Student: The target is a DUF6894 domain-containing protein from Bradyrhizobium genosp. SA-3.

Target sequence: MKATRYFFNFTGEGRTLVDEGGVELDNFEQVKAYASKRAAVLRENAYMVEDWTEWRVEILDSSLRVVLTLPLTECVSG

Starting antibody Fv, each chain numbered sequentially: VH: QVQLVQSGAEVKKPGASVKVSCKASGYTFTDHNMHWVRQAPGQGLEWMGTIYAKSGRTNYAQKFQGRVSMTRDTSTSTVYMELSSLRYEDTAVYYCAREQTIASLNEGGVIAISFDYWGQGTLVTVSS VL: QSVLTQPASVSGSPGQSITISCTGTSSDVGDGSYVSWYQQHPGKAPKLMIYENSRRPSGVSSRFSGSKSGNTASLTISGLQAEDEADYYCFSPASRNTLVFGGGTKLTVL

Predicted structure:
């Protein structure tokens, strides 16, 4: 996998949180690590609902194609 | 066309309860969260709480904990706000307000929240 | 408790530009916060004019613009018109899990 721009959109509880800027990453290990980091920051938001089971992160490439979808509950271990 | 239509004005005595309805149309009801905001005569806007239309979960402002209850009926696309143990200072116009679904998330995990459509308001007067 | 401070009133003449300020703390208005602005005419429900600091909803005149610097958000109205006379409120999802409106600003067009 070559370096490319990825976008990390979060969905859950009546919200779609859009990453308009994206980030350039070199491989899928970096992509998954970054998704886990962003999920952790989101879960620290005092404003979030307590039920994370509905939340997912959708990761898009530069063509806006979904390349990975993870439940937020699986991002905790990162 | 998005519309939020609220129930009519009410007059209540101190100590009573009031239940205000807000019927939504023109969109998929469970896609949007709903908020309640009140405005006392001559005063500003005050956020009361949020109900998540799909799950029915609620988040209330601390000031109203124990006195406010928000519910919804997905079959009628209607949200309800009930305020109990009414006081004179609860005299206000009560608004339902729809939360915008698509929003930004910053680096620090802060979620943008804004209200794109509002009901017409329901005047609740508390008098003896 | 968090407070968003707005001037009680501002005024301007038709055709002028005016700015309404909304000042809070770094957690309310500062870095990473998102401010929205609402217009309310007497006896009417509020209307969303600006969201996410500077974005306009479809149908809102480009005469309305929003910005943020430090702990102050600003709503600027250019080319003032009589129908702009209303109350204006800022709003922020405060970092302490508290949604907060500013106290409101009455705009008079003279």
């Amino acid at each position: 996998m070559k370096a490319t721009r990825y976008f990390f959109n979060f969905t859950g509880e009546g919200r779609t949180l859009v990453d308009e800027g994206g980030v350039e990453l070199d491989n899928f290990e970096q992509v998954k690590a970054y998704a886990s980091k962003r999920a952790a920051v989101l879960r620290e938001n005092a404003y979030m609902v307590e039920d994370w089971t509905e939340w997912r992160v959708e990761i898009l490439d530069s063509s806006l194609r979904v390349v990975l979808t993870l439940p937020l509950t699986e991002c905790v271990s990162g | 066309q998005v519309q939020l239509v609220q129930s009519g004005a009410e007059v209540k005595k101190p100590g009573a309860s009031v239940k205000v309805s807000c019927k939504a149309s023109g969109y998929t009801f469970t896609d949007h969260n709903m908020h309640w905001v009140r405005q006392a005569p001559g005063q500003g806007l005050e956020w009361m709480g949020t109900i998540y239309a799909k799950s029915g979960r609620t988040n209330y402002a601390q000031k109203f904990q124990g006195r406010v209850s928000m519910t919804r009926d997905t079959s009628t696309s209607t949200v309800y706000m009930e305020l109990s143990s009414l006081r004179y200072e609860d005299t206000a116009v009560y608004y339902c307000a729809r939360e915008q679904t698509i929003a930004s998330l910053n680096e620090g995990g802060v979620i943008a929240i804004s209200f794109d459509y509002w009901g017409q308001g329901t005047l609740v007067t508390v008098s003896s | 408790q968090s407070v968003l401070t707005q001037p009680a009133s501002v005024s301007g003449s038709p055709g002028q530009s005016i700015t309404i300020s909304c000042t809070g703390t770094s957690s309310d208005v500062g870095d990473g916060s998102y401010v929205s602005w609402y217009q309310q005419h007497p006896g009417k429900a509020p209307k969303l004019m600006i969201y996410e600091n500077s974005r306009r909803p479809s149908g809102v005149s480009s005469r309305f613009s929003g910005s943020k610097s430090g702990n102050t958000a600003s709503l600027t109205i250019s080319g003032l018109q009589a129908e702009d006379e209303a109350d204006y409120y800022c709003f922020s999802p405060a970092s302490r899990n508290t949604l907060v409106f500013g106290g409101g600003t009455k705009l008079t067009v003279l």

Tutor: The structures and every shift in binding discussed here are computed predictions, not measurements.

Student: What does heavy N33K do? Asn33, in CDR-H1, hydrogen-bonds to the backbone of target Glu13.

Tutor: The modelled interaction stays about the same, so the starting design remains the parent. Lys33 packs against target Glu13 and Arg15, forming a salt bridge with the glutamate. Repulsion from the arginine may cancel that gain.

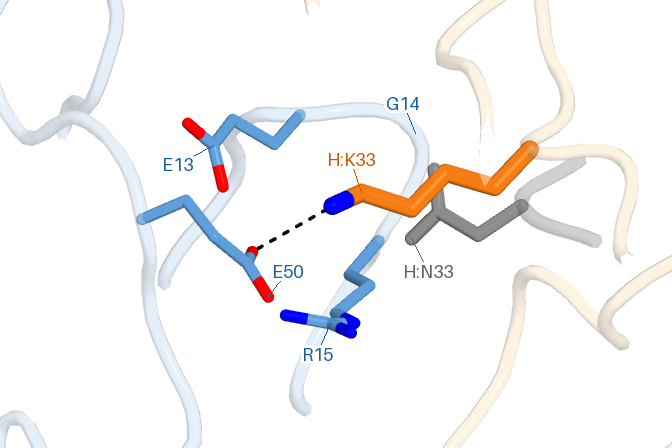
Heavy N33K, old side chain gray and new orange, with target Glu13, Gly14, Arg15 and Glu50 in blue. Throughout, dashed lines are the polar contacts of just the one model drawn; the discussion ignores those that don't recur across predictions.

Student: And light N97L, in CDR-L3, where Asn97 grazes target Ala46 and Tyr47?

Tutor: Predicted strength hardly moves. Leucine only brushes target Tyr47, probably too lightly for its hydrophobicity to matter.

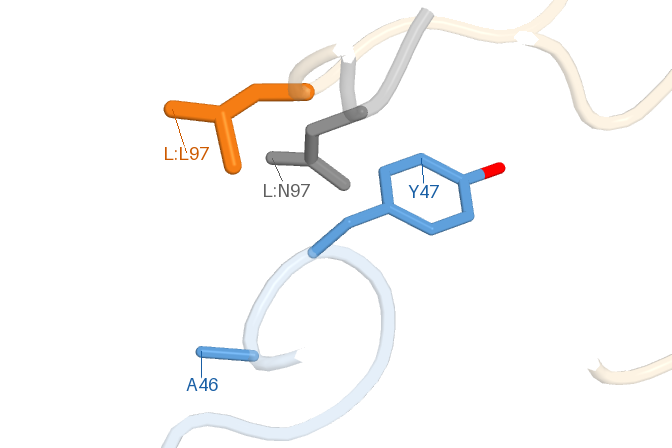
Light N97L near target Ala46 and Tyr47.

Student: In CDR-H3, heavy Glu107 hydrogen-bonds through its backbone to target Arg38. What about E107K?

Tutor: That leaves the modelled interaction much as it is. Lysine keeps the backbone bond, which may explain why reversing the charge is tolerated.

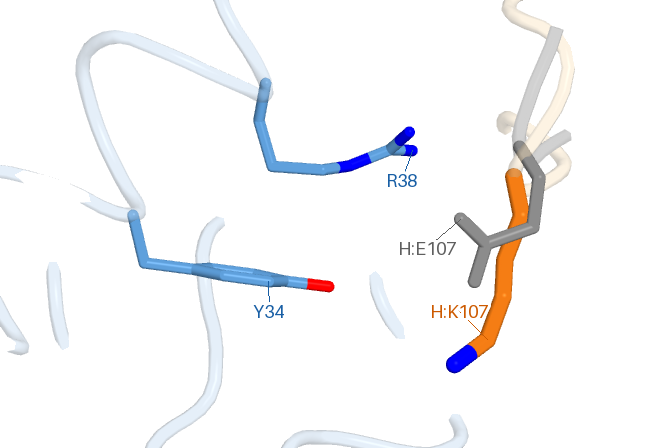
Heavy E107K beside target Tyr34 and Arg38.

Student: Heavy Ile102 just reaches target Thr16 and Val18. Does I102V matter?

Tutor: Not appreciably, in the prediction. Valine makes the same faint contacts, so the missing methyl seems dispensable.

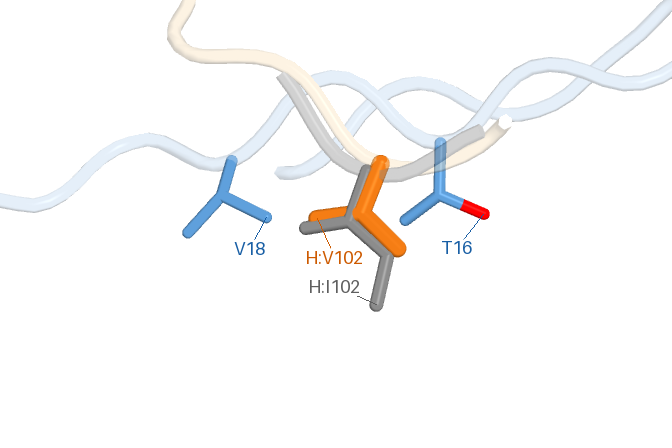
Heavy I102V with target Thr16 and Val18.

Student: What if heavy N33D replaces the asparagine bonded to target Glu13's backbone?

Tutor: The modelled interaction gets stronger, and this variant becomes the parent. Asp33 forms a salt bridge with target Arg15, while heavy Arg57 gains one with target Glu50, though some packing is lost elsewhere. Since lysine here brings no gain, complementing the target arginine's charge is the likely benefit.

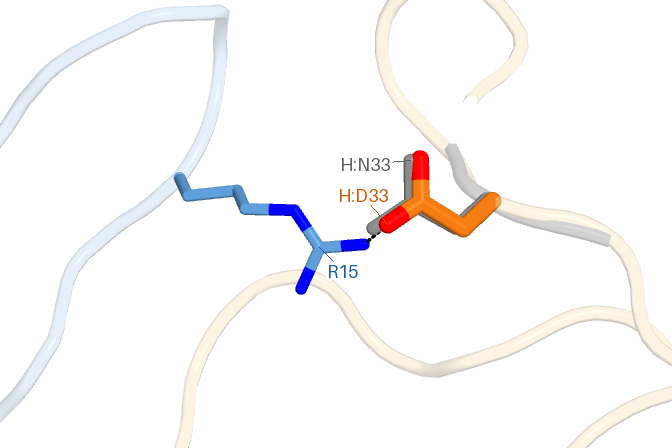
Heavy N33D by target Arg15, with the old binder laid onto the new pose.

Student: Heavy Ser104 hydrogen-bonds to target Glu20. How does S104R fare?

Tutor: It weakens the modelled interaction, so serine stays. Arginine rests against target Glu20 without forming a salt bridge, apparently a poor exchange for the hydrogen bond.

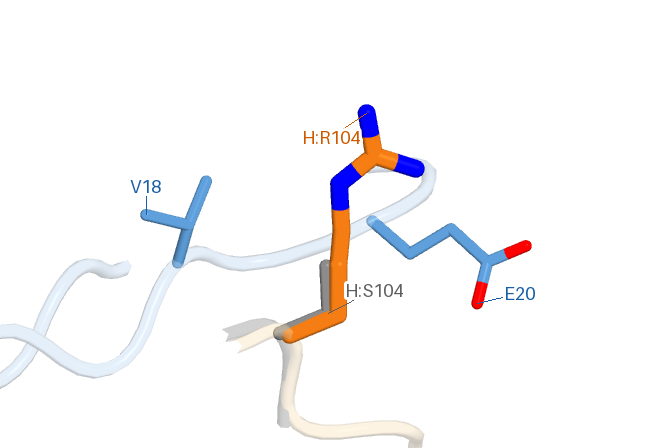
Heavy S104R near target Val18 and Glu20.

Student: What about heavy T101S, where Thr101 pairs backbone to backbone with target Thr16?

Tutor: The predicted interaction strengthens, making this the parent. Ser101 keeps that bond and packs against target Arg15, and heavy Ile102 settles against target Thr16. A smaller side chain may let the loop fit this strand better, but heavy Lys54 and Glu99 lose salt bridges, so the contacts don't fully explain the gain.

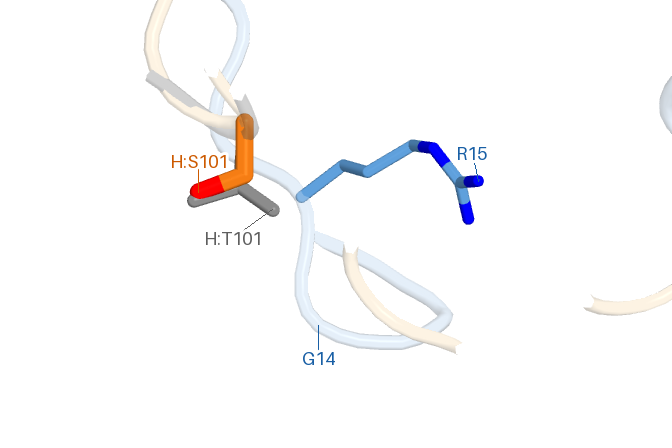
Heavy T101S beside target Gly14 and Arg15.

Student: Heavy Glu107 now only skims target Gly22, Tyr34, Arg38 and Val41. What does E107D give?

Tutor: About the same modelled strength, and the parent stands. Asp107 makes a salt bridge with target Arg38, but the cost of shedding water may offset the attraction.

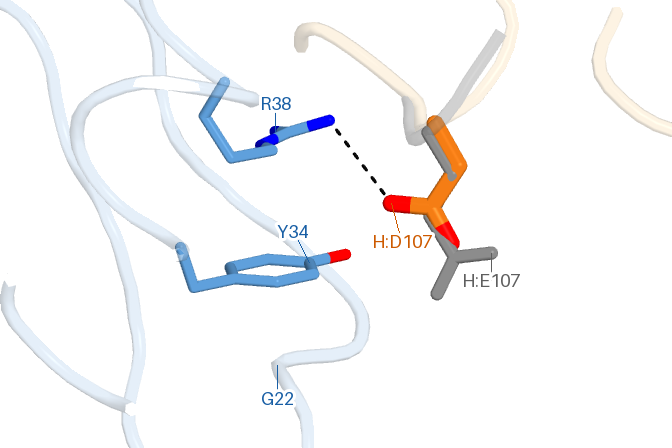
Heavy E107D with target Gly22, Tyr34 and Arg38.

Student: Heavy Ile111, also in CDR-H3, lies against target Leu17. What happens with I111T?

Tutor: The modelled interaction gets weaker, and isoleucine is kept. Threonine scarcely reaches target Leu17; it is probably too small and polar for this hydrophobic patch.

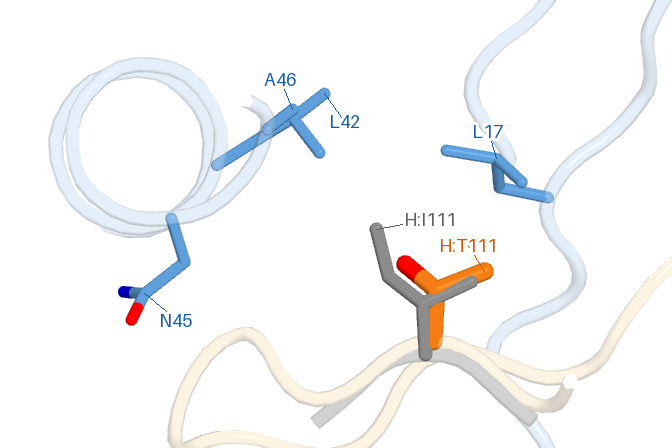
Heavy I111T among target Leu17, Leu42, Asn45 and Ala46.

Student: How about heavy L105Y with heavy G108S? Leu105 packs against target Phe10 and Leu42, its backbone bonding to target Val18 and Arg38. Gly108 grazes target Val41 and Asn45.

Tutor: Together they strengthen the modelled interaction, and both pass into the parent. Tyr105 nestles among target Phe10, Leu17, Val18, Asp19, Arg38 and Leu42. It hydrogen-bonds to target Phe8's backbone and pairs its own backbone with target Val18 and Glu20. Light Tyr34 gains a hydrogen bond to that glutamate as heavy Ser104 loses its own. Heavy Ser108 remains peripheral. A ring filling the pocket, with a hydroxyl to anchor it, is a plausible reason, but this variant cannot separate the substitutions.

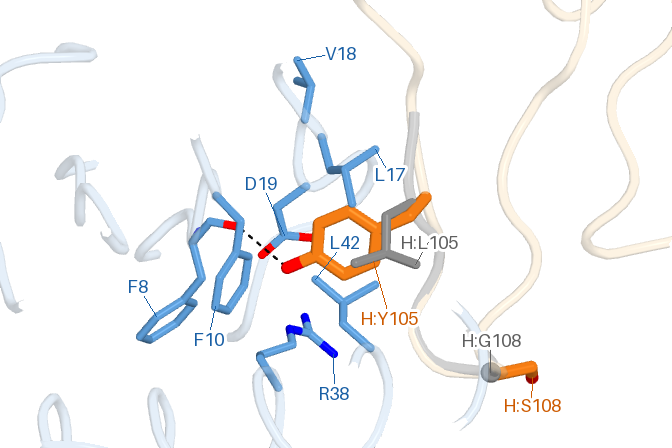
Heavy L105Y and G108S with target Phe8, Phe10, Leu17, Val18, Asp19, Arg38 and Leu42.

Student: And heavy S104T plus light N97Y? Ser104 now brushes target Val18 and Glu20, while Asn97 has no stable contact.

Tutor: The predicted interaction is essentially unchanged. Heavy Thr104 leans on target Glu20 and light Tyr97 on target Tyr47, contacts that seem to add little.

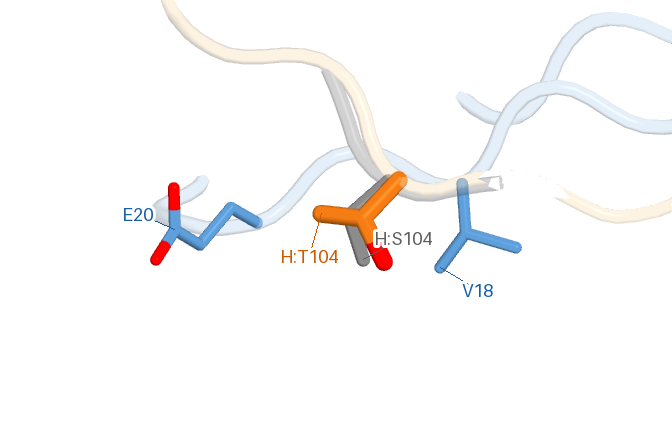
Heavy S104T, from the paired variant, near target Val18 and Glu20.

Student: What does heavy S104T do alone, replacing that loosely engaged serine?

Tutor: Modelled strength again holds level. Threonine still meets target Glu20, which suggests the light substitution is not masking a benefit in the pair.

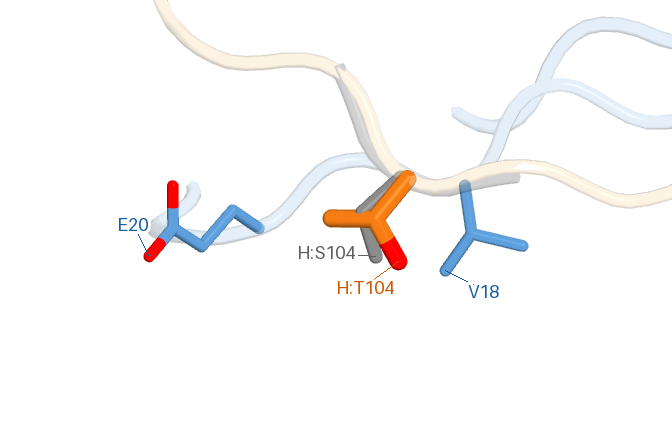
Heavy S104T alone, near target Val18 and Glu20.

Student: In this parent, heavy Glu107 has a salt bridge to target Arg38. What about E107D here?

Tutor: No real change is predicted. Aspartate keeps the bridge, so either acid appears long enough.

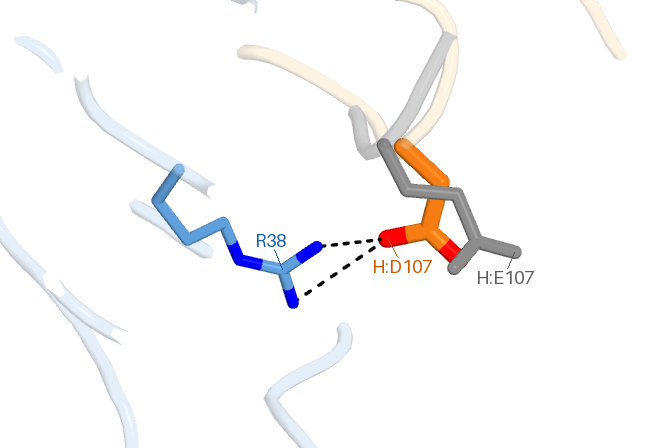
Heavy E107D facing target Arg38.

Student: Suppose heavy S104T and E107D are combined, altering both the glancing contact and that bridge?

Tutor: The modelled interaction is comparable to the parent's, and neither is kept. Thr104 packs against target Glu20; Asp107 bridges to target Arg38 but also nears the negative target Asp19. Both look like conservative exchanges with little net effect.

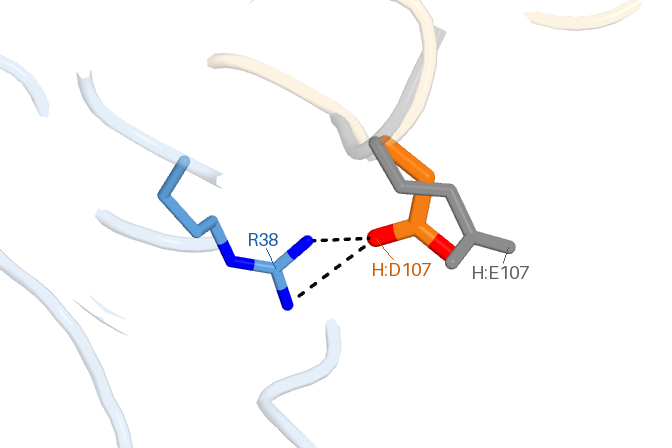
Heavy E107D, from the combined variant, with target Arg38.

Student: What about heavy S104R now that serine only skims target Val18 and Glu20?

Tutor: This time predicted strength stays steady, with arginine lying against target Val18. Serine no longer has a hydrogen bond to lose, which may be why the same substitution behaves differently in this parent.

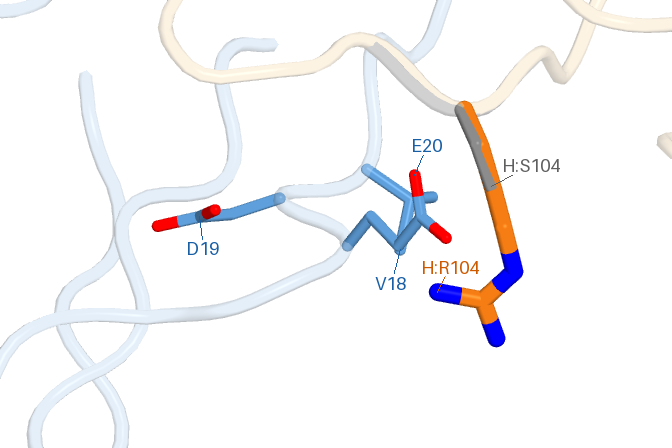
Heavy S104R beside target Val18, Asp19 and Glu20.

Student: Heavy Tyr105 occupies the pocket around target Phe10 and Leu42. What does Y105D do?

Tutor: The modelled interaction gets far weaker, and the pose shifts. Aspartate keeps the backbone bond to target Val18 and gains a salt bridge with target Arg38, but loses the packing and the bonds to target Phe8 and Glu20. A charge pair apparently cannot make up for an emptied pocket.

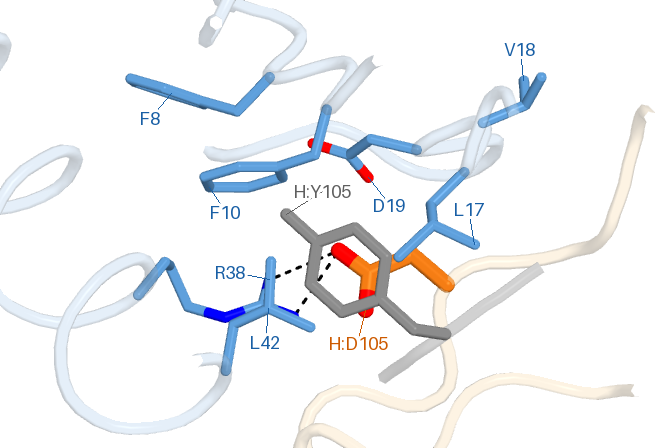
Heavy Y105D among target Phe8, Phe10, Leu17, Val18, Asp19, Arg38 and Leu42.

Student: And heavy I113V, where Ile113 now has no consistent target contact?

Tutor: It makes little difference to the modelled interaction, presumably because valine finds no lasting partner either.

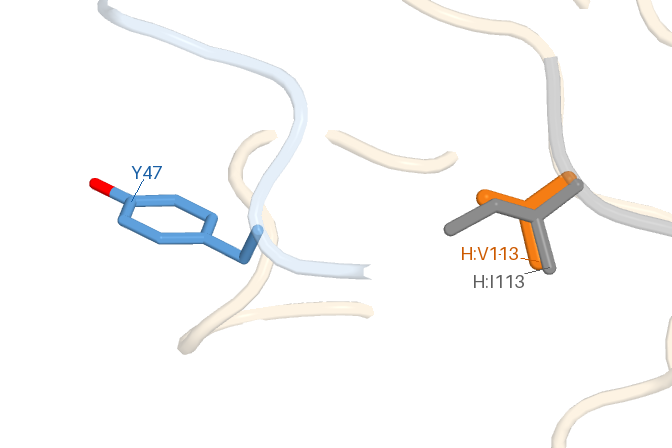
Heavy I113V near target Tyr47.

Student: What about heavy S104F with heavy Y105H, replacing the serine that skims target Val18 and Glu20 and the tyrosine in the pocket?

Tutor: A far weaker interaction is predicted, with a pose too uncertain to assign contacts. Smaller, more polar histidine may fill the pocket poorly, or phenylalanine may crowd the loop; neither can be blamed alone.

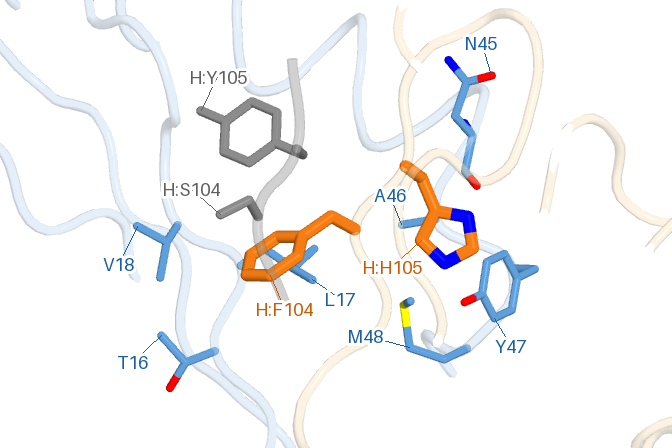
Heavy S104F and Y105H laid onto the parent's pose, with target Thr16, Leu17, Val18 and Asn45 through Met48.

Student: Which design comes out best overall?

Tutor: The one carrying heavy N33D, T101S, L105Y and G108S. Its modelled interaction is far stronger than the starting design's, and its interface is confidently predicted.

Final sequence: VH: QVQLVQSGAEVKKPGASVKVSCKASGYTFTDHDMHWVRQAPGQGLEWMGTIYAKSGRTNYAQKFQGRVSMTRDTSTSTVYMELSSLRYEDTAVYYCAREQSIASYNESGVIAISFDYWGQGTLVTVSS VL: QSVLTQPASVSGSPGQSITISCTGTSSDVGDGSYVSWYQQHPGKAPKLMIYENSRRPSGVSSRFSGSKSGNTASLTISGLQAEDEADYYCFSPASRNTLVFGGGTKLTVL

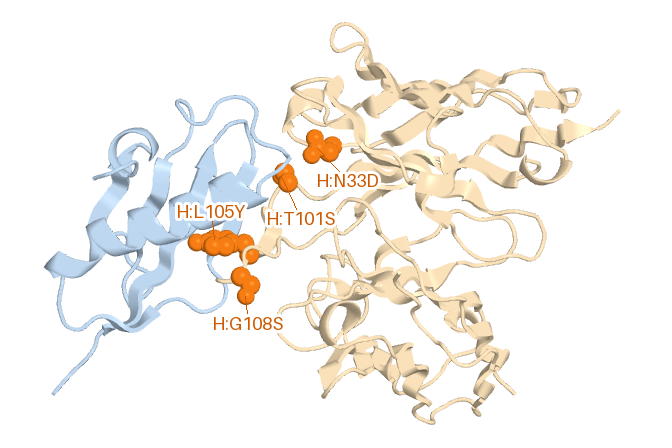
The final complex, target pale blue and binder pale orange, with side chains that differ from the start as orange spheres.

Student: So what does this target want from a binder?

Tutor: The predictions favor a CDR-H3 whose backbone, at heavy Ser101, Ala103 and Tyr105, pairs with target Thr16, Val18 and Glu20. They favor small serine at heavy 101, a large hydrogen-bonding aromatic at heavy 105, and a hydrophobic side chain at heavy 111, finally seated against target Leu42, Ala46 and Met48. An acid at heavy 33 suits target Arg15. Around this core, light Tyr34 holds target Glu20, while heavy Tyr52, heavy Arg57 and light Arg96 engage the loop around target Tyr47.

The substitutions tried at heavy 102, 107 and 113 and light 97 matter little. The predictions argue against threonine at heavy 111, aspartate at heavy 105, the heavy S104F and Y105H pair, and arginine at heavy 104 when it displaces a hydrogen bond. Above all, they favor keeping the hydrophobic pocket filled over trading its packing for a salt bridge.